# Supplementary Note: Sequence changes in a minibinder against a bacterial acyltransferase domain

The target is a phospholipid/glycerol acyltransferase domain-containing protein from a Verrucomicrobiota bacterium.

Target sequence: MRAAGLGHLPEDRRWVLTPNHVSYLDPFAVAAVLGWKHLRKTYWAGWTGIAFANPVMRFLSWLGKILPVEPRGAARSTLAFGAIILKKKKNLVWFPEGERSPNGKLQDFKPGIGMLLEHSPTSVIPVFIHGTHDALPPGKFFPRLRSIRVVFGKPLDVRELKREGRGEKPHQQITSALQDKVAKLA

Starting binder sequence: QITLDDIFEYLPDKGISISPILDVIADFYEDDENDSDEVKQNKKDLADFIDSLEDGDYDSAEDYLDELAQSSNPTVRLAARLLRIALRELRR

Folding the sequences together gives this model.
């Protein structure tokens, strides 16, 4: 497993990571390259839950319990959860596609990330995960040995995303610009 | 079934900010021993609204929003009114 651009993570302020999502392995791939220093202050949203019937997938589900995830938080909303976490000055990993891509290609981003960043402006780092779809695509139970690489782009701010984005509303502008930034890391 | 995420998509599409709603949810997420009786009641009404929405009991959900709309806190009143507008439109 390899990482590129990990040095782009700010040391002096909170951030939001926005990776693509193509496999159940995606949160674990990001967690492995982040290391414990970041993991213990990082929350996760938009992550597709794990429902498993085999021992390998049950082990991965057990590992997922060590990530601070609140998929059903008191607000019953990923956007509300993200707002709570950023208000608490914690780091966030947000999967903006909302679900794993069935074919491994980047899907359109749901608007929640743009709404979150409009409400809580913070540094956002686009992330692209390579190889996890080949290792464990949606609908499969047994991971295969594949090369996994995680690419961290440069930190972006909300003003930059609004200037570069498309759409009538600010959240649409932010979402579309961020999607383009993630796609460029592919 | 109508979810909070449906409301959060509806309002910005109409050019209406959801920031008052997100502020109230984030402020009310944890209990505080020093909260006044009114703040405690507002937090309960918000939690009950969310539970009613999840259960599909939209009549109760609107009743809780009507209670929140009587709050002395103007941000809570605004959040309640926005939630009610969206919920009523989505119920049509």
């Amino acid at each position: 497993m390899r990482a590129a651009g990990l040095g782009h993570l700010p040391e002096d302020r909170r951030w939001v990571l926005t990776p693509n999502h193509v496999s159940y392995l995606d949160p674990f791939a990001v967690a492995a390259v982040l290391g414990w220093k970041h993991l213990r202050k990082t929350y996760w949203a938009g992550w597709t839950g794990i429902a498993f019937a085999n021992p390998v997938m049950r082990f991965l589900s057990w590992l997922g319990k060590i990530l601070p995830v609140e998929p059903r938080g008191a607000a019953r909303s990923t956007l509300a959860f993200g707002a709570i976490i950023l208000k608490k000055k914690k780091n966030l990993v947000w999967f903006p596609e909302g679900e794993r891509s069935p074919n491994g290609k980047l899907q359109d981003f749901k608007p929640g990330i743009g709404m979150l960043l409009e409400h809580s402006p913070t540094s956002v780092i686009p992330v692209f995960i390579h190889g996890t779809h080949d290792a464990l695509p949606p609908g499969k139970f047994f991971p295969r040995l594949r090369s996994i690489r995680v690419v961290f782009g440069k930190p972006l701010d909300v003003r930059e995303l609004k200037r570069e984005g498309r759409g009538e509303k600010p959240h649409q502008q932010i979402t579309s610009a961020l999607q383009d930034k993630v796609a460029k890391l592919a | 079934q109508i979810t909070l995420d449906d409301i959060f998509e509806y309002l910005p599409d109409k050019g209406i900010s959801i920031s008052p709603i997100l502020d109230v949810i984030a402020d009310f997420y944890e209990d505080d021993e020093n909260d006044s009786d009114e703040v405690k009641q507002n937090k309960k009404d918000l939690a009950d609204f969310i539970d009613s929405l999840e259960d599909g009991d939209y009549d109760s959900a609107e009743d809780y929003l009507d209670e929140l709309a009587q709050s002395s806190n103007p941000t809570v009143r605004l959040a309640a009114r926005l939630l009610r507008i969206a919920l009523r439109e989505l119920r049509r």

All structures and binding effects described here are computed predictions; none has been measured.

## Binder helix 2 beside His119 and Ile84

Round 1 combines Asp23Glu + Tyr29Val, both on binder helix 2. In the baseline, Asp23 hydrogen-bonds to target His119, and Tyr29 packs against target Ile84. The Asp23Glu + Tyr29Val variant shows poorer predicted binding, and the baseline stays as it is. Val29 still rests on Ile84, but Glu23 only grazes His119. Glutamate keeps the charge of aspartate on a longer side chain, which may no longer suit this contact.

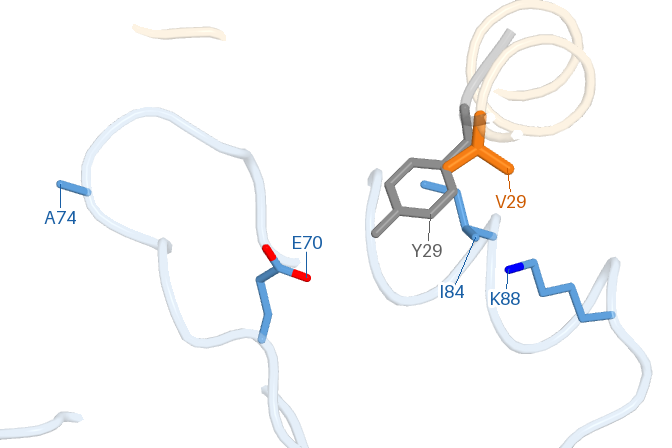
Close-up of Tyr29Val near target residues Glu70, Ala74, Ile84 and Lys88, with the old side chain in gray, the new one in orange and the target in blue. Throughout, dashed lines are the polar contacts of just the one model drawn; the discussion ignores those that don't recur across predictions.

## Binder helix 1 and the N-terminal loop

Round 2 combines Glu9Asn + Pro12Ala on binder helix 1. Glu9 makes slight contact with target Met115, while Pro12 lies loosely near Met115, Lys169 and His171. Computationally, the binder carrying Glu9Asn + Pro12Ala binds favorably compared with the running best, and it becomes the new baseline. Ala12 now packs firmly on Met115, and Asn9 lightly touches Pro111 and Met115. Elsewhere, binder Ile50 lets go of Arg76. The closer nonpolar contact at Ala12 is a plausible source of the gain, though the pair cannot be separated.

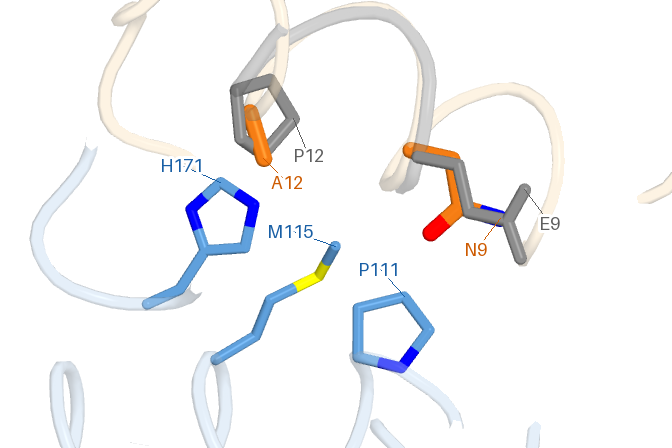
Close-up of Glu9Asn and Pro12Ala near target residues Pro111, Met115 and His171.

Round 3 combines Ile2Ser, in the N-terminal loop, with Asn42Asp, on binder helix 3. Neither old residue has a steady contact with the target. In this model, Ile2Ser + Asn42Asp appears to leave the binder better at binding the target, so both mutations are carried forward. Ser2 now packs on target Ser77, and a salt bridge forms between binder Asp55 and target Arg76. Asp42 itself still touches nothing. A small polar side chain probably sits comfortably beside Ser77, but the share of each mutation is unknown.

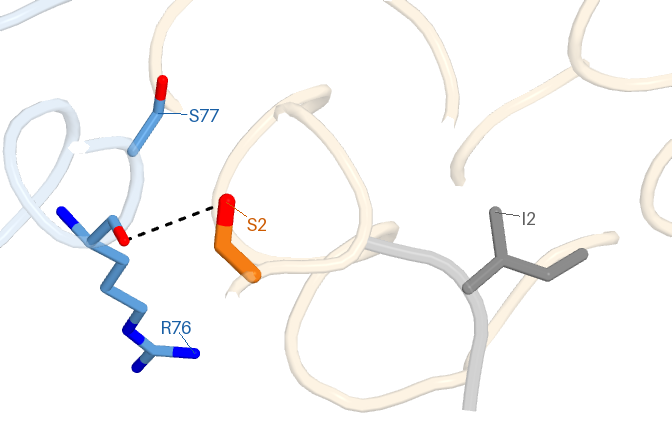
Close-up of Ile2Ser near target residues Arg76 and Ser77, with the old binder laid onto the new pose.

## The nonpolar contacts and their flanks

Round 4 combines Leu4Ala + Ile25Val. Leu4, on binder helix 1, packs on target Ser77; Ile25, on helix 2, packs on target Ala80 and Ile84. For the Leu4Ala + Ile25Val variant, predicted affinity for the target falls far below that of the running best, and the baseline is kept. Ala4 makes only slight contact with Ser77, and Val25 keeps Ile84 but loses Ala80. Binder Asp5 also loses its hydrogen bond to the backbone of Thr78, and Asp55 its salt bridge with Arg76. Both mutations shrink a nonpolar side chain, which likely weakens the packing.

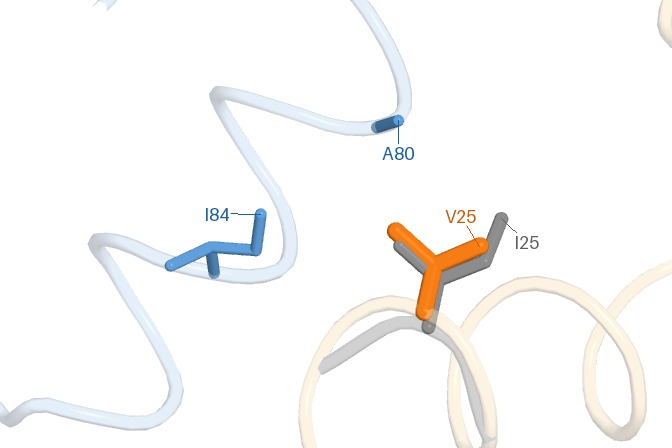
Close-up of Ile25Val near target residues Ala80 and Ile84.

Round 5 combines Tyr29Asp + Ile50Tyr. Tyr29 packs on target Ile84, and Ile50, on binder helix 3, packs on target Ala74. For predicted binding to the target, Tyr29Asp + Ile50Tyr is inconsequential, and the baseline does not change. Asp29 packs on Pro71 and Ile84 and forms a salt bridge with Lys88, while Tyr50 covers Gly73 and Ala74. Binder Glu54 gains a salt bridge with Arg76 as Asp55 loses its own, and the hydrogen bond from Asp13 to His171 disappears. The new charge pairing may simply offset what is lost.

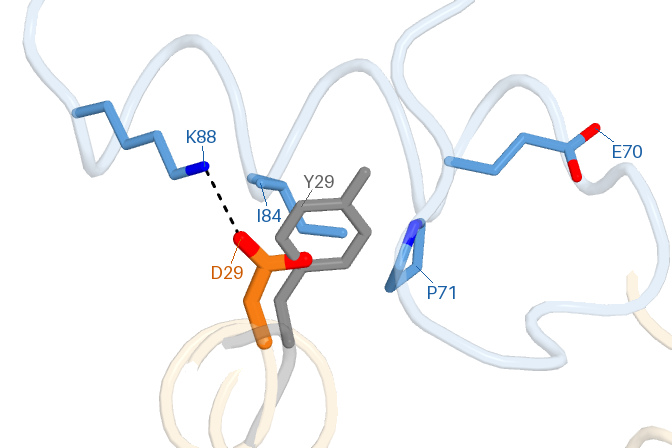
Close-up of Tyr29Asp near target residues Glu70, Pro71, Ile84 and Lys88.

Round 6 combines Leu22Tyr + Asp23Thr, neighbors on binder helix 2. Leu22 packs on target Leu79, Ala83 and His119, and Asp23 hydrogen-bonds to His119. The Leu22Tyr + Asp23Thr variant shows far poorer predicted binding, and the baseline remains in place. Tyr22 does no more than brush Ala80, and Thr23 has no steady partner. Binder Asp13 loses His171, and Ala26 loses Lys87. Tyrosine is bulkier than leucine and carries a polar hydroxyl, so it probably fits poorly among these nonpolar contacts.

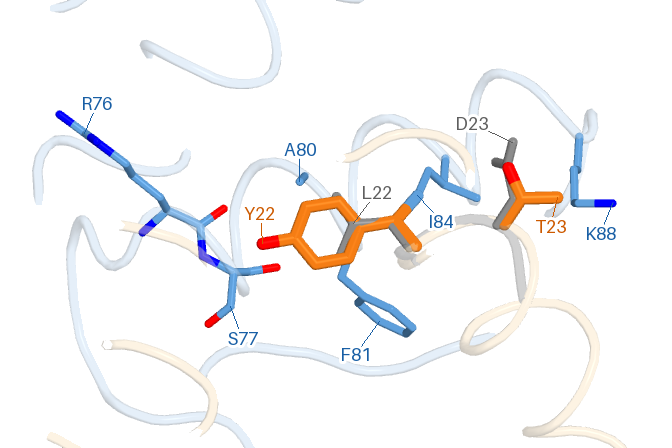
Close-up of Leu22Tyr and Asp23Thr near target residues Arg76, Ser77, Ala80, Phe81, Ile84 and Lys88, with the old binder laid onto the new pose.

Round 7 combines Ile18Met + Asp23Glu. Ile18 packs on target Met115, and Asp23 holds its hydrogen bond to His119. Computationally, the binder carrying Ile18Met + Asp23Glu binds unfavorably compared with the running best, which is retained. Met18 still packs on Met115, whereas Glu23 makes only marginal contact with His119, as in round 1. The hydrogen bond between binder Asp13 and His171 is also gone. The longer acid at position 23 is the likelier cause, but Met18 is not cleared.

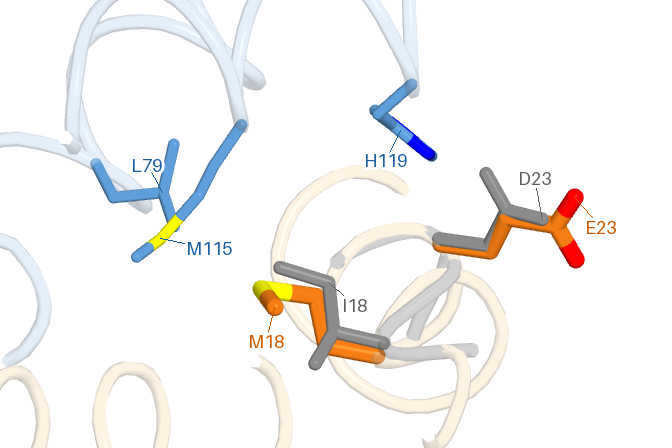
Close-up of Ile18Met and Asp23Glu near target residues Leu79, Met115 and His119.

## Around Arg76, Lys87 and Lys88

Round 8 combines Gly15Leu + Glu54Gln. Gly15, in a binder loop, lies at the edge of contact with target Lys169, and Glu54, on helix 3, packs on target Arg76. In this model, Gly15Leu + Glu54Gln appears to leave the binder much worse at binding the target, and the baseline stands. Leu15 packs on Lys169, Gln54 still packs on Arg76, and binder Ile50 gains Ala75. Against this, Asp13 loses His171 and Asp55 loses Arg76. Gln54 lacks the negative charge that suits a site beside arginine, which may contribute; the effect of Leu15 is not isolated.

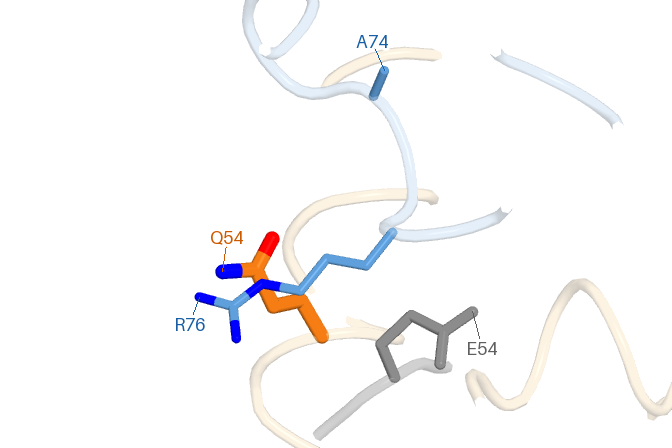
Close-up of Glu54Gln near target residues Ala74 and Arg76.

Round 9 combines Ala26Leu + Glu30Arg at the end of binder helix 2 and in the loop after it. Ala26 packs on target Ile84 and Lys87, and Glu30 forms a salt bridge with target Lys88. For the Ala26Leu + Glu30Arg variant, predicted affinity relative to the running best stays level, and the baseline carries on. Leu26 packs on Ala83, Ile84 and Lys87, and its backbone hydrogen-bonds to Lys87. Arg30 has no steady contact, as expected for a positive charge near a lysine. Binder Asp51 gains a salt bridge with Arg72, while Asp13 and Ser19 lose their hydrogen bonds to His171 and His119. Gains and losses seem to cancel.

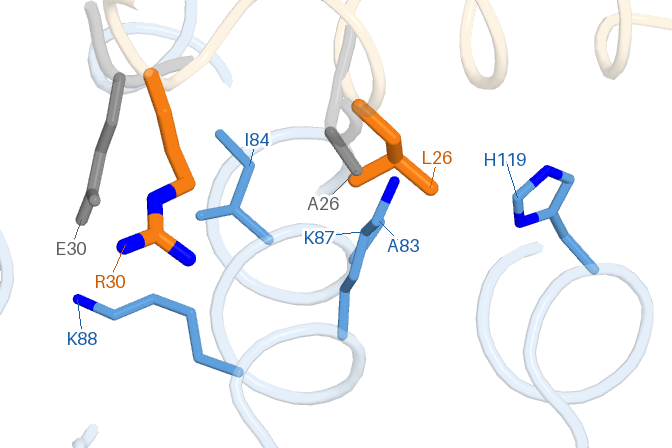
Close-up of Ala26Leu and Glu30Arg near target residues Ala83, Ile84, Lys87, Lys88 and His119.

Round 10 combines Tyr29Leu + Glu54Lys. Tyr29 packs on target Ile84, and Glu54 on target Arg76. For predicted binding to the target, Tyr29Leu + Glu54Lys is severely harmful, and the baseline is untouched. The model gives no trustworthy placement of this variant, so its contacts cannot be read. Lys54 would bring a positive charge toward Arg76, and repulsion there is a reasonable suspicion.

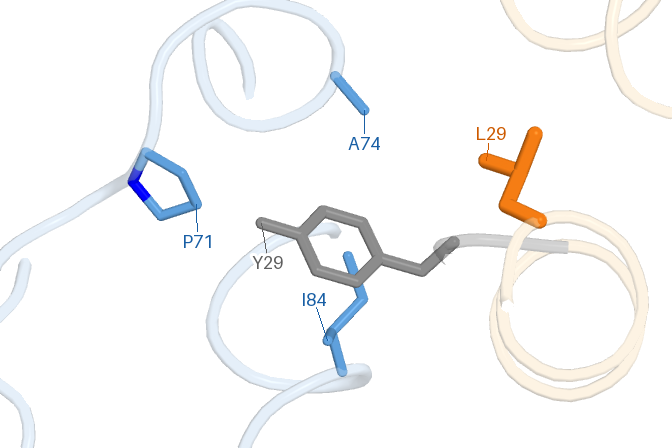
Close-up of Tyr29Leu near target residues Pro71, Ala74 and Ile84, with the variant laid onto the earlier design's pose.

## From Ser77 and Thr78 to the lysine edge

Round 11 combines Asp5Tyr + Tyr29Phe. Asp5, on binder helix 1, packs on target Ser77 and hydrogen-bonds both to that residue and to the backbone of Thr78; Tyr29 packs on Ile84. The Asp5Tyr + Tyr29Phe variant shows far poorer predicted binding, and the baseline holds. Again the predicted complex is too uncertain to list new contacts. Tyrosine is much larger than aspartate and lacks its charge, so it is unlikely to replace this compact polar contact, though Phe29 was changed at the same time.

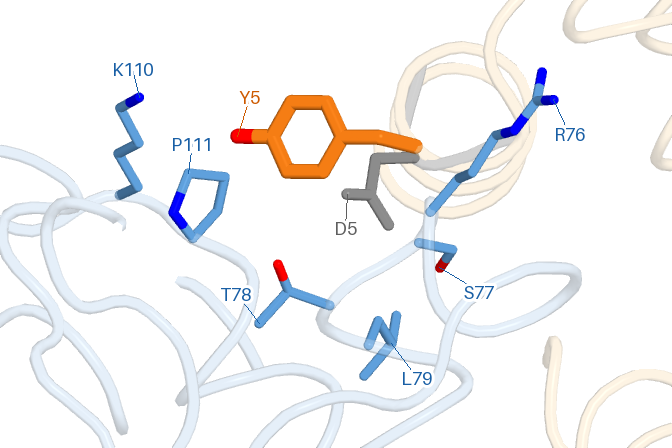
Close-up of Asp5Tyr near target residues Arg76, Ser77, Thr78, Leu79, Lys110 and Pro111, with the variant laid onto the earlier design's pose.

Round 12 combines Asn9His + Asp27Asn. Asn9 lightly touches target Pro111 and Met115, and Asp27, on binder helix 2, forms a salt bridge with target Lys87. Computationally, the binder carrying Asn9His + Asp27Asn binds comparably to the running best, which is not replaced. His9 packs more fully on Pro111 and Met115, and Asn27 hydrogen-bonds to Lys87. Asparagine is close to aspartate in size and still polar, which may be enough at this position.

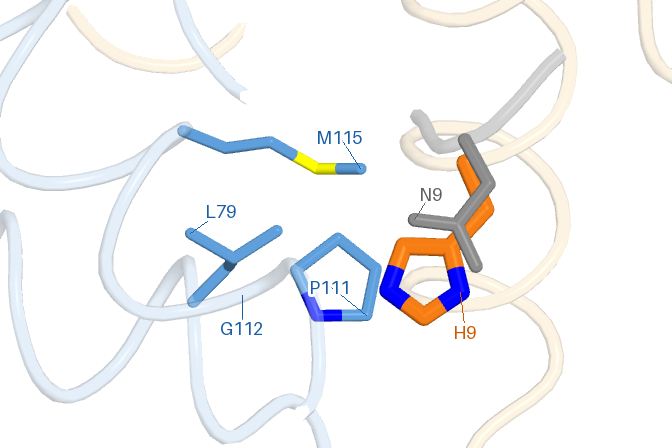
Close-up of Asn9His near target residues Leu79, Pro111, Gly112 and Met115.

Round 13 combines Asp27Gln + Glu54Leu. Asp27 forms its salt bridge with target Lys87, and Glu54 packs on target Arg76. In this model, Asp27Gln + Glu54Leu appears to leave the binder far worse at binding the target, and the baseline is preserved. Gln27 has only a faint contact with Lys87, and Leu54 little more with Ala75 and Arg76. Asp5 loses the Thr78 backbone, and Asp55 loses Arg76. Since neutral Asn27 is tolerated in round 12, the loss of charge at position 54 is the stronger suspect, without being proven.

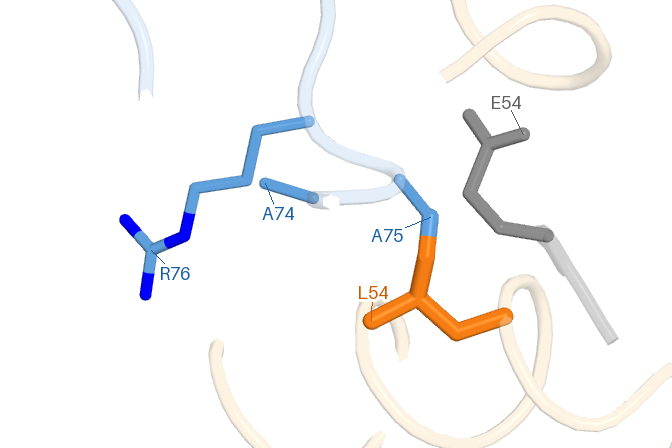
Close-up of Glu54Leu near target residues Ala74, Ala75 and Arg76.

Round 14 combines Gln1Glu + Leu4Asn. Gln1, in the N-terminal loop, skims target Lys110, and Leu4 packs on target Ser77. For the Gln1Glu + Leu4Asn variant, predicted affinity relative to the running best falls steeply, and the baseline persists. Glu1 touches Lys110 as lightly as before. Asn4 is loosely placed near Ala75, Arg76 and Ser77, and Asp5 loses its bond to the Thr78 backbone. Asparagine, like the alanine of round 4, lacks leucine's nonpolar bulk, the probable weakness here.

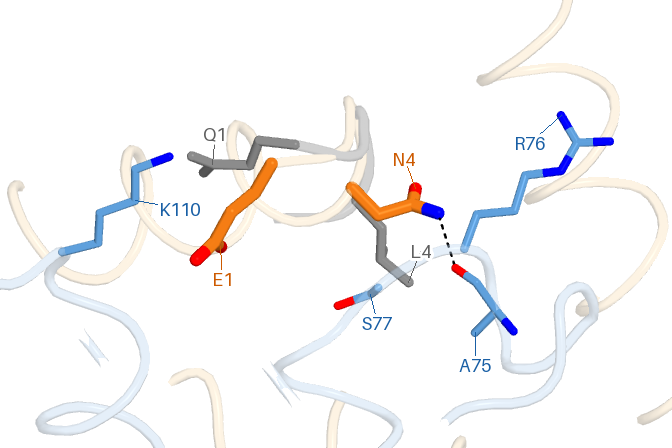
Close-up of Gln1Glu and Leu4Asn near target residues Ala75, Arg76, Ser77 and Lys110.

## Met115, His171 and the ends of helix 2

Round 15 combines Ala12Ser + Tyr29Ala. Ala12 packs on target Met115 and His171, and Tyr29 on target Ile84. For predicted binding to the target, Ala12Ser + Tyr29Ala is inconsequential, and the baseline is kept. Ser12 retains Met115 but not His171, and Ala29 still packs on Ile84. The hydrogen bonds from binder Asp13 to His171 and from Ser19 to His119 are lost without a visible penalty. Small side chains appear sufficient at both mutated positions.

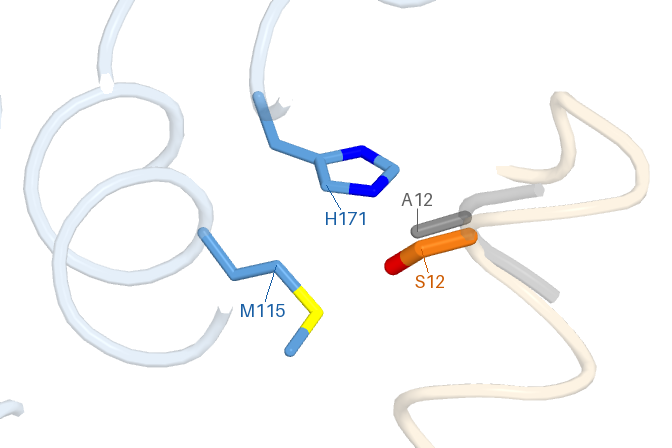
Close-up of Ala12Ser near target residues Met115 and His171.

Round 16 combines Glu30Ile + Glu54Ala. Glu30 forms a salt bridge with target Lys88, and Glu54 packs on target Arg76. The Glu30Ile + Glu54Ala variant shows poorer predicted binding, and the baseline remains. Ile30 has no steady contact, while Ala54 still packs on Arg76. Around that arginine, binder Ile50 and Asp51 gain contacts as Asp55 loses its salt bridge. Arg30 also loses Lys88 in round 9 at no net cost, so the missing charge at position 54 may matter more.

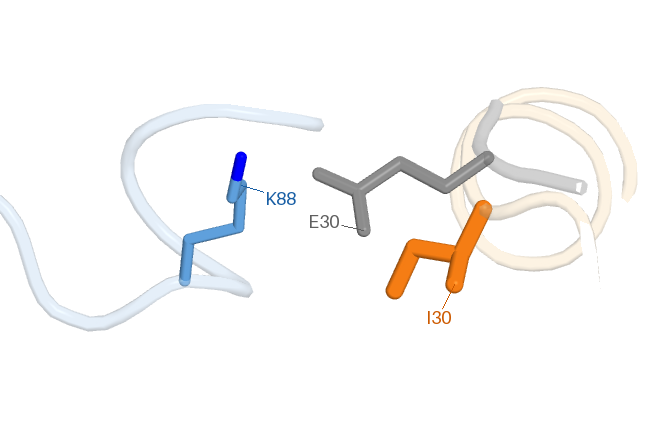
Close-up of Glu30Ile near target residue Lys88.

Round 17 combines Asp13Arg + Ile25Leu. Asp13, on binder helix 1, hydrogen-bonds to target His171, and Ile25 packs on target Ala80 and Ile84. Computationally, the binder carrying Asp13Arg + Ile25Leu binds very unfavorably compared with the running best, and the baseline is unchanged. Arg13 makes only passing contact with Lys169 and His171, and Leu25 keeps Ala80 but loses Ile84. Asp5 and Asp55 lose their bonds to Thr78 and Arg76, although Ile50 and Asp51 now reach Arg76. A positive charge near Lys169 is probably unwelcome, but Leu25 may share the blame.

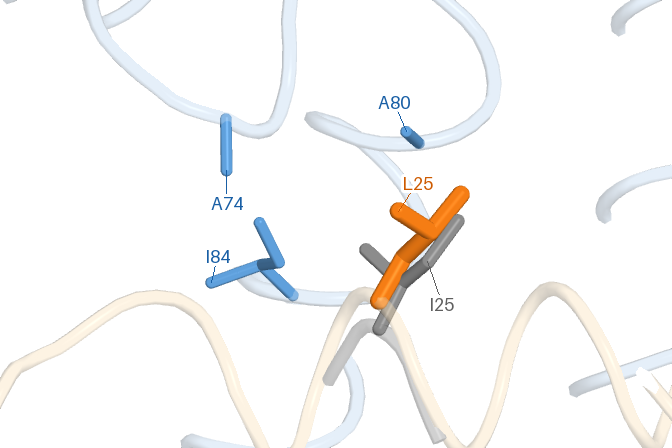
Close-up of Ile25Leu near target residues Ala74, Ala80 and Ile84.

Round 18 combines Leu22Lys + Ile25Phe on binder helix 2. Leu22 packs on target Leu79, Ala83 and His119, and Ile25 on target Ala80 and Ile84. In this model, Leu22Lys + Ile25Phe appears to leave the binder drastically worse at binding the target, and the baseline is not displaced. No dependable pose emerges, so new contacts remain unknown. A charged lysine is a poor match for the nonpolar surroundings of Leu22, a likely but not isolated cause.

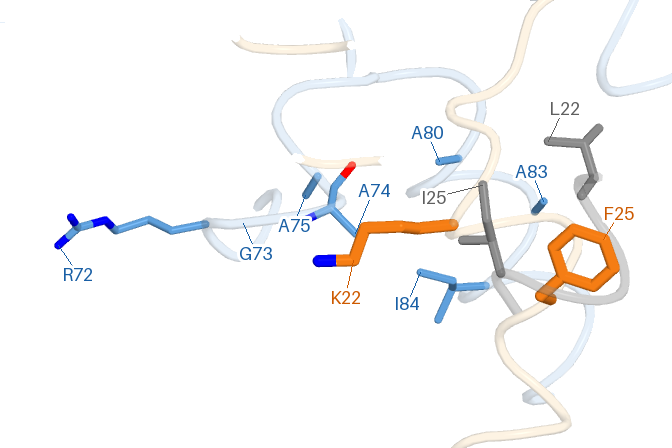
Close-up of Leu22Lys and Ile25Phe near target residues Arg72, Gly73, Ala74, Ala75, Ala80, Ala83 and Ile84, with the variant laid onto the earlier design's pose.

## The final design

The overall best is the baseline set in round 3. It carries Ile2Ser, Glu9Asn, Pro12Ala and Asn42Asp, and its predicted binding is far better than that of the starting binder.

Final binder sequence: QSTLDDIFNYLADKGISISPILDVIADFYEDDENDSDEVKQDKKDLADFIDSLEDGDYDSAEDYLDELAQSSNPTVRLAARLLRIALRELRR

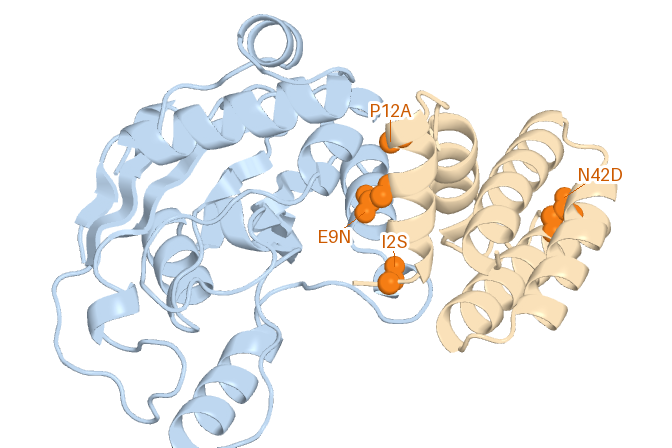
The whole final complex, with the target in pale blue, the binder in pale orange and the side chains that differ from the start as orange spheres.

## What this target wants from a binder

The predictions favor a nonpolar core flanked by well-placed acids. Leu4, Leu22 and Ile25 of the binder meet Ser77, Leu79, Ala80, Ala83 and Ile84 of the target, and every replacement tried at these positions coincides with a large predicted loss. Leucine at 4 and 22 and isoleucine at 25 are therefore the safest choices, although each was changed alongside another residue.

Acids matter most beside His119, Ser77 and Arg76. Aspartate is favored at position 23, where glutamate and threonine both lose the hydrogen bond to His119, and at position 5, where only tyrosine was tried. Glutamate is favored at position 54: glutamine, lysine, leucine and alanine all accompany weaker predicted binding. Arginine at position 13 is best avoided, yet the hydrogen bond from Asp13 to His171 can vanish without a predicted cost.

Other positions look more forgiving. Position 12 accepts alanine or serine against Met115, and position 9 accepts asparagine or histidine. Position 26 accepts alanine or leucine, and position 27 accepts aspartate or asparagine. Position 29 accepts tyrosine, alanine or aspartate, while valine, leucine and phenylalanine there were seen only in losing pairs. The salt bridge from Glu30 to Lys88 also seems dispensable. Because every round changes two residues, these preferences are well-supported guesses, not isolated effects.